Nanobody design against a Priestia aryabhattai gamma-glutamylcyclotransferase family protein

Target sequence: MKNSIPTIKMLGKTMYLYWCYGSNLNQEQMSKRCPDAIPLERAELPSHKLLFRGNSRGFGVATVERDNGSSIPGALWAISERDMKTLDRYEGYPRLYTRGTIRVVNEDGQILDAMTYWMHQSYPKAMPSNDYITTIYNGYMDFGLDARRLHSFYQKHIDELLSEELEYGL

Starting nanobody (VHH): EVQLVESGGGLVQAGGSLRLSCAASGSISSIFASRWYRQAPGKQRELVASIFIRGTTYYVDSVKGRFTISRDNAENTLYLQMNSLKPEDTAVYYCWDKPADFGSKSYWGQGTQVTVSS

A model of the two together, with the target as the first chain:
Amino acid sequence: MKNSIPTIKMLGKTMYLYWCYGSNLNQEQMSKRCPDAIPLERAELPSHKLLFRGNSRGFGVATVERDNGSSIPGALWAISERDMKTLDRYEGYPRLYTRGTIRVVNEDGQILDAMTYWMHQSYPKAMPSNDYITTIYNGYMDFGLDARRLHSFYQKHIDELLSEELEYGL
Amino acid sequence: EVQLVESGGGLVQAGGSLRLSCAASGSISSIFASRWYRQAPGKQRELVASIFIRGTTYYVDSVKGRFTISRDNAENTLYLQMNSLKPEDTAVYYCWDKPADFGSKSYWGQGTQVTVSS
């Protein structure tokens, strides 16, 4: 059982290595949530897709799930223990999101272990609010990620929701 | 083909100021992030400050309030304004650029010495 959260040494301090793909890409938002956090580099999660599932209020929030045909752009942060506690609260861990170790690939092709959050699949698929998707979009801009890839996941998500409605009785 | 060249280092008394420059030779279209690192004798290279493509800055705690990173994109030049210098700031300072295109090679400067006398 892997119980340790991946770490990185920063300025003589041990910090957690956190990979994000959603609203925590937004550097303004992250600076408010996690005052100790240090943005590091870009990295991708292979063999996963990005989609949206309903939070406790029914609004779609971003999550990742296995999908052999897709890779997810994202970024790495160094975060402190107090930042981790604050993130757990914002993510509704462990009820809404769970967390664990995943393997991401940075721009140099290095495979890194990092912590990330994902939703329990028991939550139904849902649409994000415009404000929420805009927050993620600005995060893509903050890290120089290709926003066309976010559009592609978003459009595929819409198409899947529409297909399910047609299939089941509209 | 792209080379980064630091300048502005030197010897300065504690409490003094220096402005480091890092000029790019060759063509870089846009920059995802630029950073200053430093390495004191016998120590590992450490991050000092970062500036990202949309202007967000980050500083390590030991330099917050004293150092300012900035970038002039028209001149392809990165700056580090260092005020209230302390002997523990003595190091070789390196600039680093990462182009915006994902997977692009990052570039390092060769370093400039900063020495702060007590």

The site includes helical target residues (Q27, N138, M141, D142, F143), strand residues (P39, L40, R42, E44, W77) and loop residues (L11, E107). At the start, the binder's CDR1 meets L40, R42 and F143, its CDR2 reaches Q27, P39 and the helix around D142, and its CDR3 lies along R42, E44 and E107. The framework touches L11. Numbering is sequential along each chain and follows no antibody scheme.

All structures and binding effects here are model predictions, so experiments could tell a different story. Each step makes one or more swaps in the binder and is compared with the baseline, the best design up to that point.

Step 1. F52N ranks far worse. In CDR2, F52 rests against the target's Q27 and P39, whereas the asparagine variant cannot be placed on the target with confidence. A small polar amide is probably a poor substitute for an aromatic face beside proline.

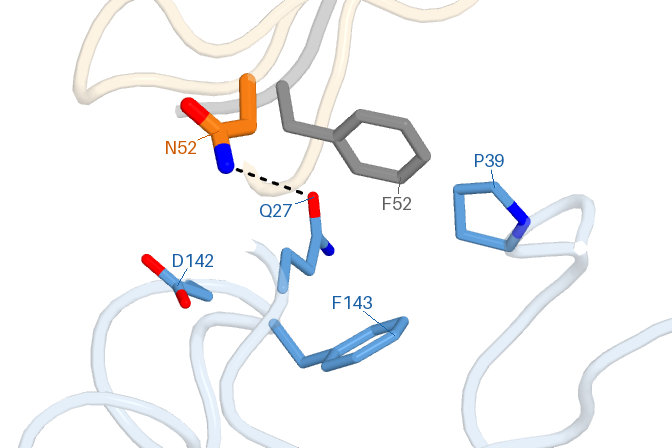
F52N near target Q27, P39, D142 and F143, with the old side chain in gray, the new one in orange and target residues in blue. Dashes in these pictures mark polar contacts in a single prediction; some don't hold up in repeat predictions, and the text doesn't count them.

Step 2. S104A is predicted to be tolerated, ranking about level with the baseline. Serine and alanine both only graze the target's E107, so this CDR3 hydroxyl seems to contribute little. The baseline keeps S104.

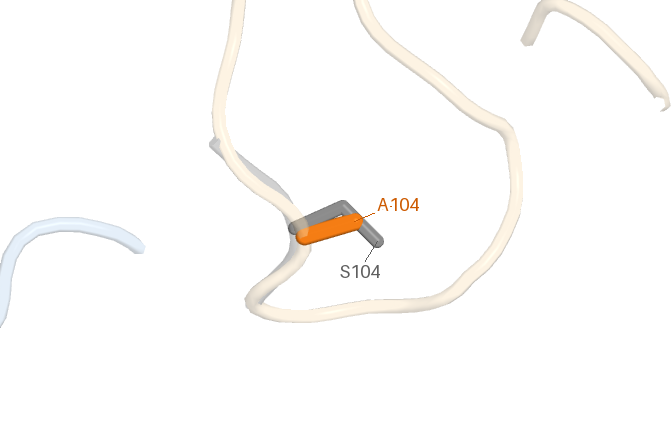
S104A, with no target residue near enough to be drawn.

Step 3. R35K is far inferior by the score. R35 in CDR1 hydrogen-bonds to the backbone of target L40, and with lysine there is no reliable model of the complex. The positive charge is retained, which suggests that arginine's reach and its flat, hydrogen-donating guanidinium group are what count.

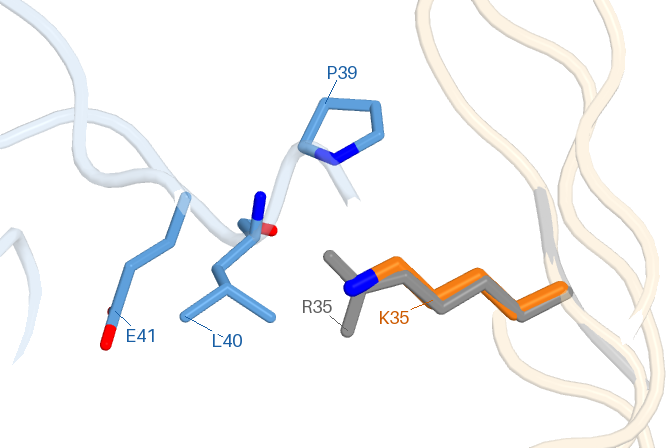
R35K overlaid on the baseline's pose, beside target P39, L40 and E41.

Step 4. F102W is predicted to be advantageous and enters the baseline. The larger CDR3 ring keeps phenylalanine's contacts with target R42, E44 and E107 and extends to A43. Broader coverage of this strand plausibly outweighs two losses elsewhere: F52's contact with target Q27 and R54's hydrogen bond to the target backbone at N138.

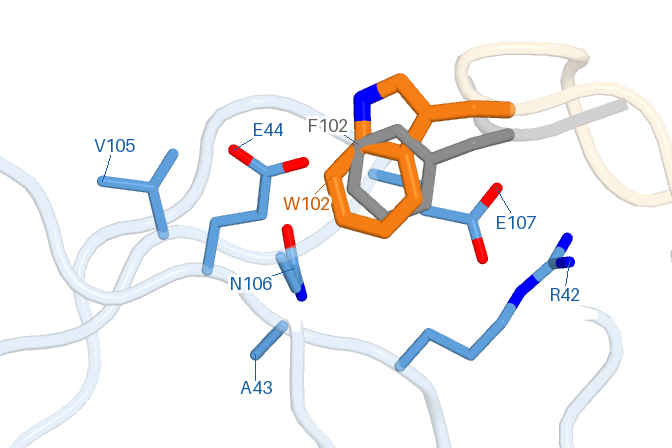
F102W among target R42, A43, E44 and E107.

Step 5. R54K ranks far worse. R54 in CDR2 lies against target M141 and forms a salt bridge with D142, but the lysine variant has no dependable binding pose. Lysine could pair with aspartate in principle, so the length and forked tip of arginine probably matter as well as its charge.

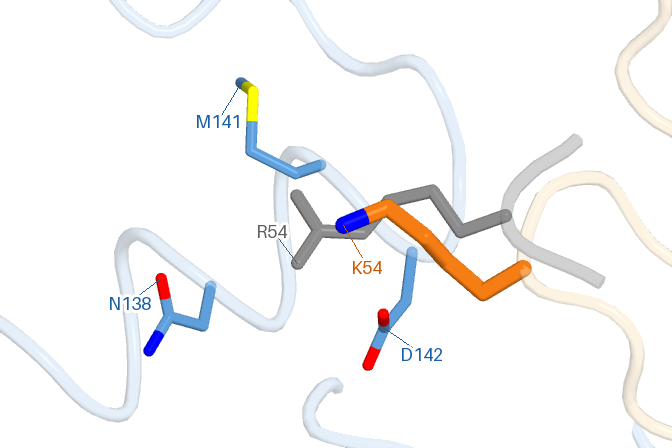
R54K beside target N138, M141 and D142.

Step 6. F32L+D101E is superior by the score, and both swaps are carried forward. L32 in CDR1 meets target R42 and F143 as phenylalanine did, while position 101 in CDR3 still only brushes R42 and E107.

The changes lie elsewhere. F52 regains target Q27 and adds F143, but T56 loses a hydrogen bond to Q27 and P99 loses one to R42. K98 stops resting against E107 and comes near the like-charged R42. These mixed shifts do not clearly explain the gain, and neither swap can be credited alone.

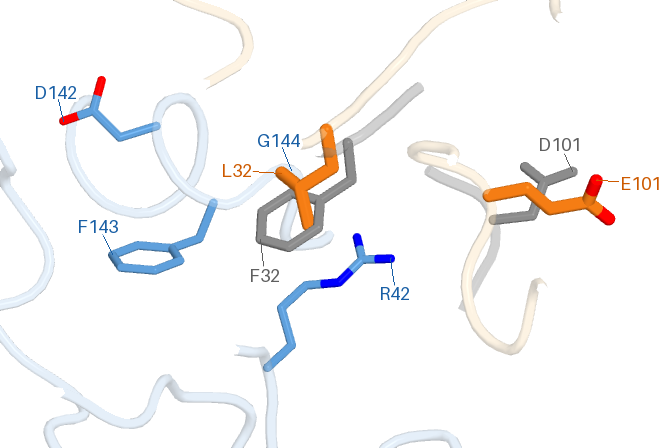
F32L+D101E, with target R42, D142, F143 and G144.

Step 7. F52G is predicted to be very damaging. The ring bridges target Q27, P39 and F143, while glycine retains only a faint contact with Q27. Binder R35, L47 and Y58 pick up new contacts, but these evidently do not compensate. Together with F52N, this points to a need for nonpolar bulk here.

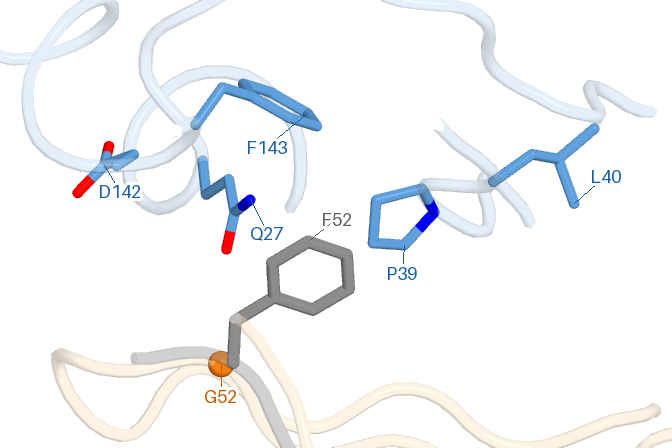
F52G, with target Q27, P39, L40 and F143.

Step 8. Y58F ranks far better and becomes the new baseline. Without its hydroxyl, this CDR2 ring still lies against target P39 and W77 and now meets Q27 too. Binder R35 gains a hydrogen bond to the backbone of P39, and framework K64 gains one to that of P35, although framework D61 approaches the like-charged target D36. Shedding a polar group may let the ring settle more closely into a largely nonpolar patch.

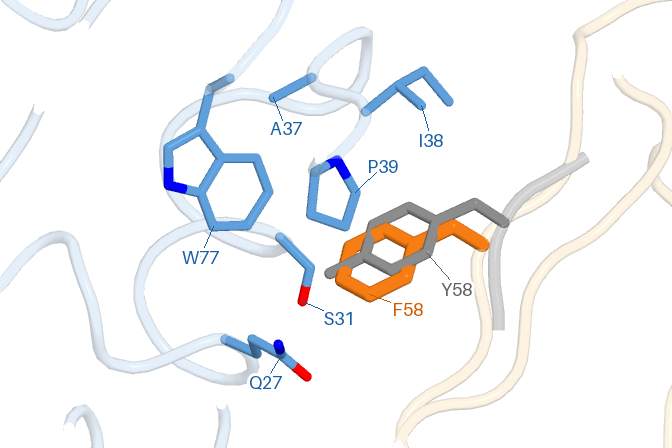
Y58F among target Q27, S31, P39 and W77.

Step 9. K98R is inferior by the score, so lysine stays. K98 in CDR3 forms a salt bridge with target E107, despite the nearby positive R42. Arginine leans against E107 and pairs with D108 instead, while binder R35 adds contact with L40. E107 may be the more useful charge partner, though the contacts alone do not settle this.

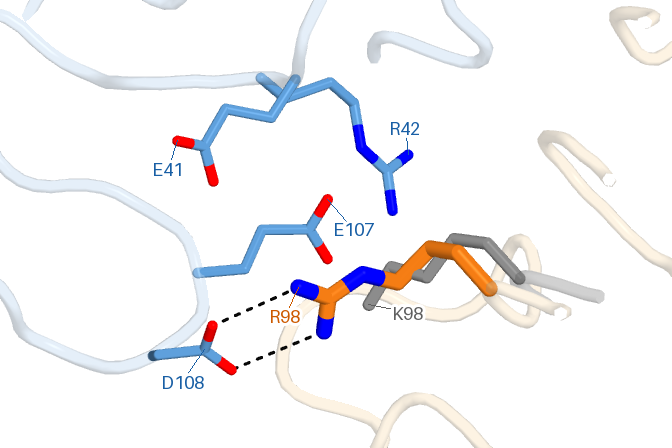
K98R near target R42, E107 and D108.

Step 10. A100L+G103V ranks far worse. In CDR3, position 100 keeps its backbone hydrogen bond to target R42. G103's backbone bond to E107 disappears, and valine makes no lasting contact in its place. A branched residue may disfavor a loop shape that glycine allows, but the leucine could share the blame.

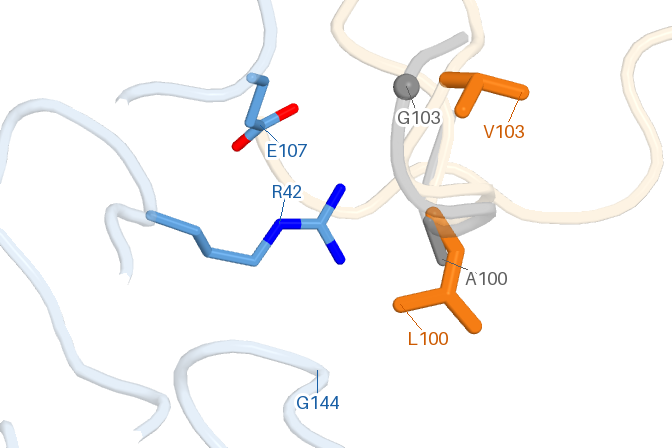
A100L+G103V, with target R42, E107 and G144.

Step 11. W102R is predicted to be damaging. Tryptophan covers target R42, A43, E44 and E107. Arginine leaves that patch to hydrogen-bond with the backbone of G144 and rest against D146, close to the like-charged R148. Binder E101 gains a backbone bond to R42, but losing the aromatic cover appears to cost more, even with acidic target residues nearby.

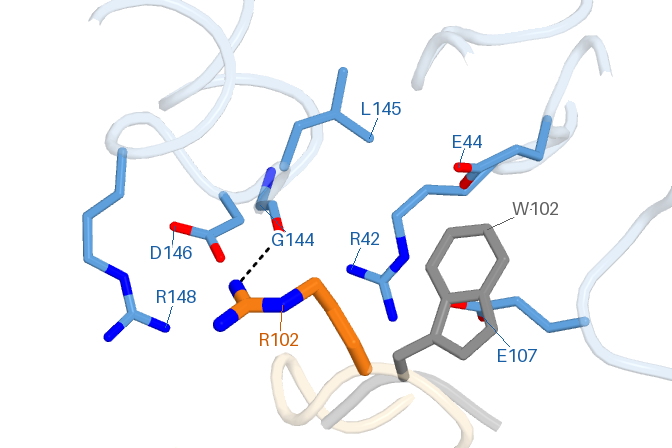
W102R, with target R42, E44, E107, G144, D146 and R148.

Step 12. R54H+Y59I is far inferior by the score. In this baseline, R54 hydrogen-bonds to the backbone of target N138, lies along M141 and D142, and forms a salt bridge with D142. Histidine, shorter and mostly uncharged, keeps only M141. Also in CDR2, isoleucine loses Y59's glancing contact with target I38. The missing arginine interactions are the likelier cause, though the two swaps are not separated.

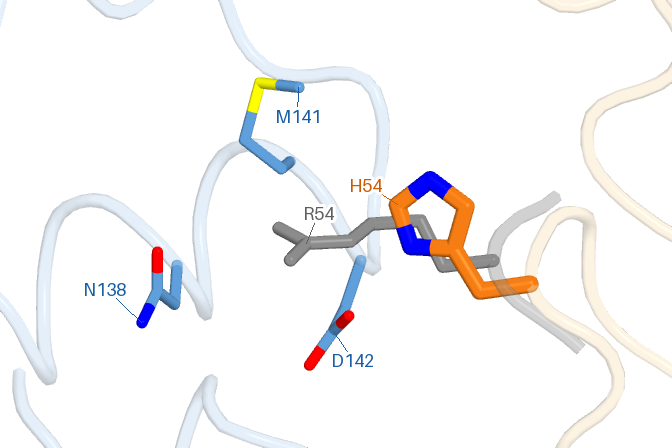
R54H beside target N138, M141 and D142.

Step 13. L32F+A100T ranks worse. The restored F32 meets target R42 and F143 just as leucine does. T100 keeps the backbone bond to R42 and adds contact with G144, and binder P99 recovers its own bond to R42. Elsewhere, K64 loses its bond to target P35, while the like-charge approaches of D61 and K98 disappear. The contacts give no clear reason for the drop, and the pairing prevents a verdict on leucine versus phenylalanine.

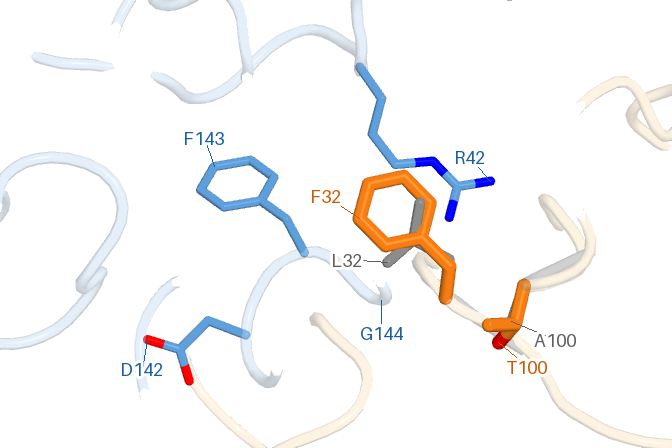
L32F+A100T, with target R42, D142, F143 and G144.

Step 14. L32N+R35D is predicted to be highly damaging. N32 trades leucine's snug contact with target R42 and F143 for a hydrogen bond to the F143 backbone. D35 loses arginine's bonds to the backbone of P39 and L40 and finds no stable partner. Aspartate is short and cannot donate to backbone carbonyls as arginine can, but either CDR1 swap could contribute to the decline.

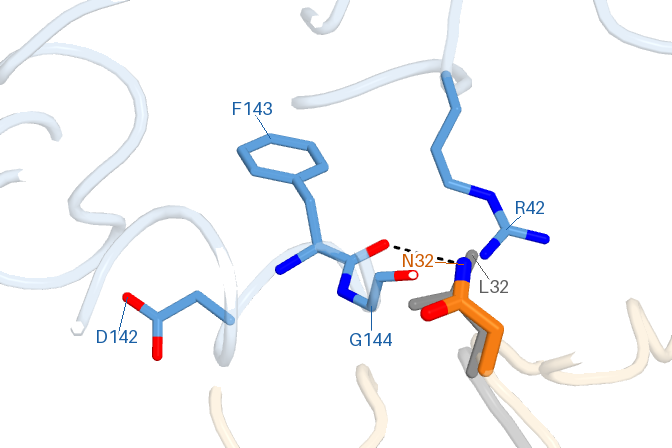
L32N near target R42, D142, F143 and G144.

Step 15. R54Y is inferior by the score. Tyrosine still rests against target M141 but loses both the hydrogen bond to N138 and the salt bridge with D142. Bulk without charge seems insufficient here, just as charge alone was with lysine.

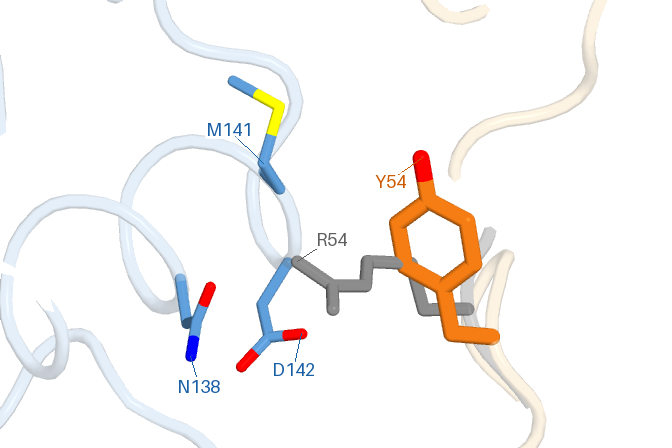
R54Y beside target N138, M141 and D142.

Step 16. L32T ranks far worse. Leucine fits against target R42 and F143, whereas threonine only skims those residues and G144. The binder's CDR3 gains contacts with R42, N106 and E107, but R35 and K64 lose their bonds to the target backbone at P39 and P35. This single swap suggests that position 32 needs a sizeable nonpolar side chain, perhaps also to keep the neighboring interface seated.

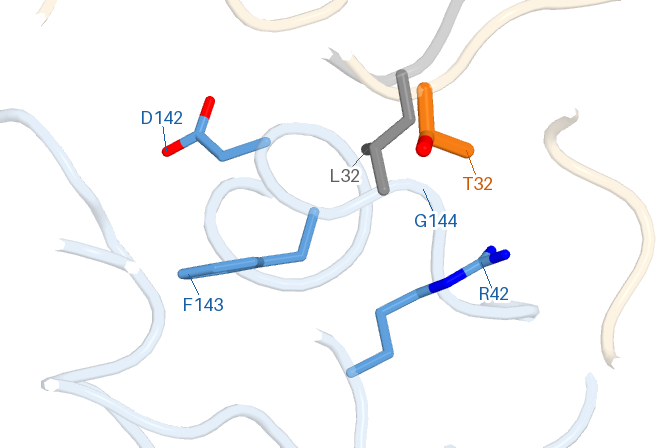
L32T near target R42, D142, F143 and G144.

Step 17. P99W is predicted to be strongly damaging. Proline and tryptophan both make only marginal contact with target R42, and binder E101 gains a backbone bond to it, so the contacts do not account for the result. Proline may be helping to hold CDR3 in shape.

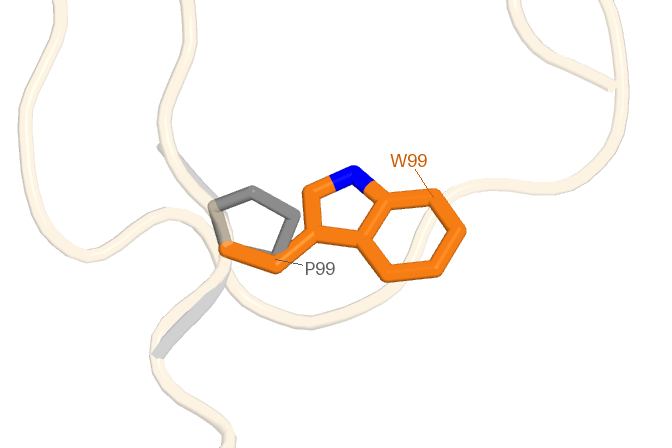
P99W, with no target residue close enough to be drawn.

The best design overall is the one from step 8, carrying F32L+Y58F+D101E+F102W. It ranks far better than the starting nanobody, and its interface is predicted with confidence.

Final sequence: EVQLVESGGGLVQAGGSLRLSCAASGSISSILASRWYRQAPGKQRELVASIFIRGTTFYVDSVKGRFTISRDNAENTLYLQMNSLKPEDTAVYYCWDKPAEWGSKSYWGQGTQVTVSS

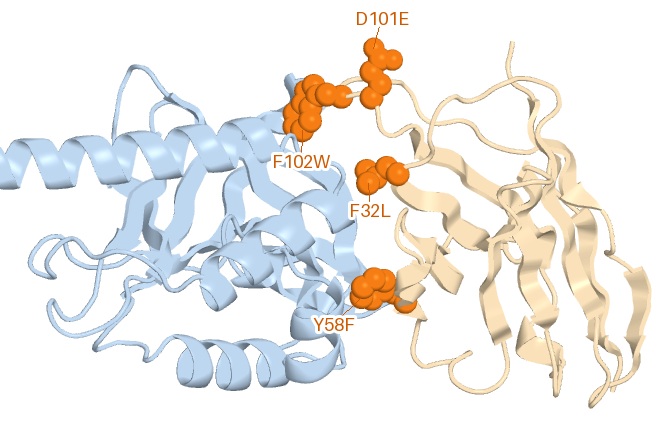
The final complex, with the target in pale blue, the binder in pale orange and the side chains that differ from the start as orange spheres.

Against this target, the predictions favor nonpolar side chains at four binder positions. F52 spans target Q27, P39 and F143, and F58, preferred to tyrosine, meets Q27, P39 and W77. W102, preferred to phenylalanine or arginine, covers R42 through E44 and E107. Position 32 suits a sizeable hydrophobe such as leucine against R42 and F143.

They also favor particular basic residues: R35 for the target backbone at P39 and L40, R54 for N138, M141 and D142, and K98 for E107. In CDR3, they support keeping P99 and, less certainly, A100 and G103, whose backbones bond to target R42 and E107. Position 104 accepts serine or alanine, and the separate effect of E101 is unknown. Framework contacts, including D61's salt bridge with target K13, are present in the final model but untested.

The swaps to avoid, on these predictions, are small or polar residues at 32 and 52, tryptophan at 99, and exchanges of lysine and arginine at 35, 54 or 98, however conservative they look.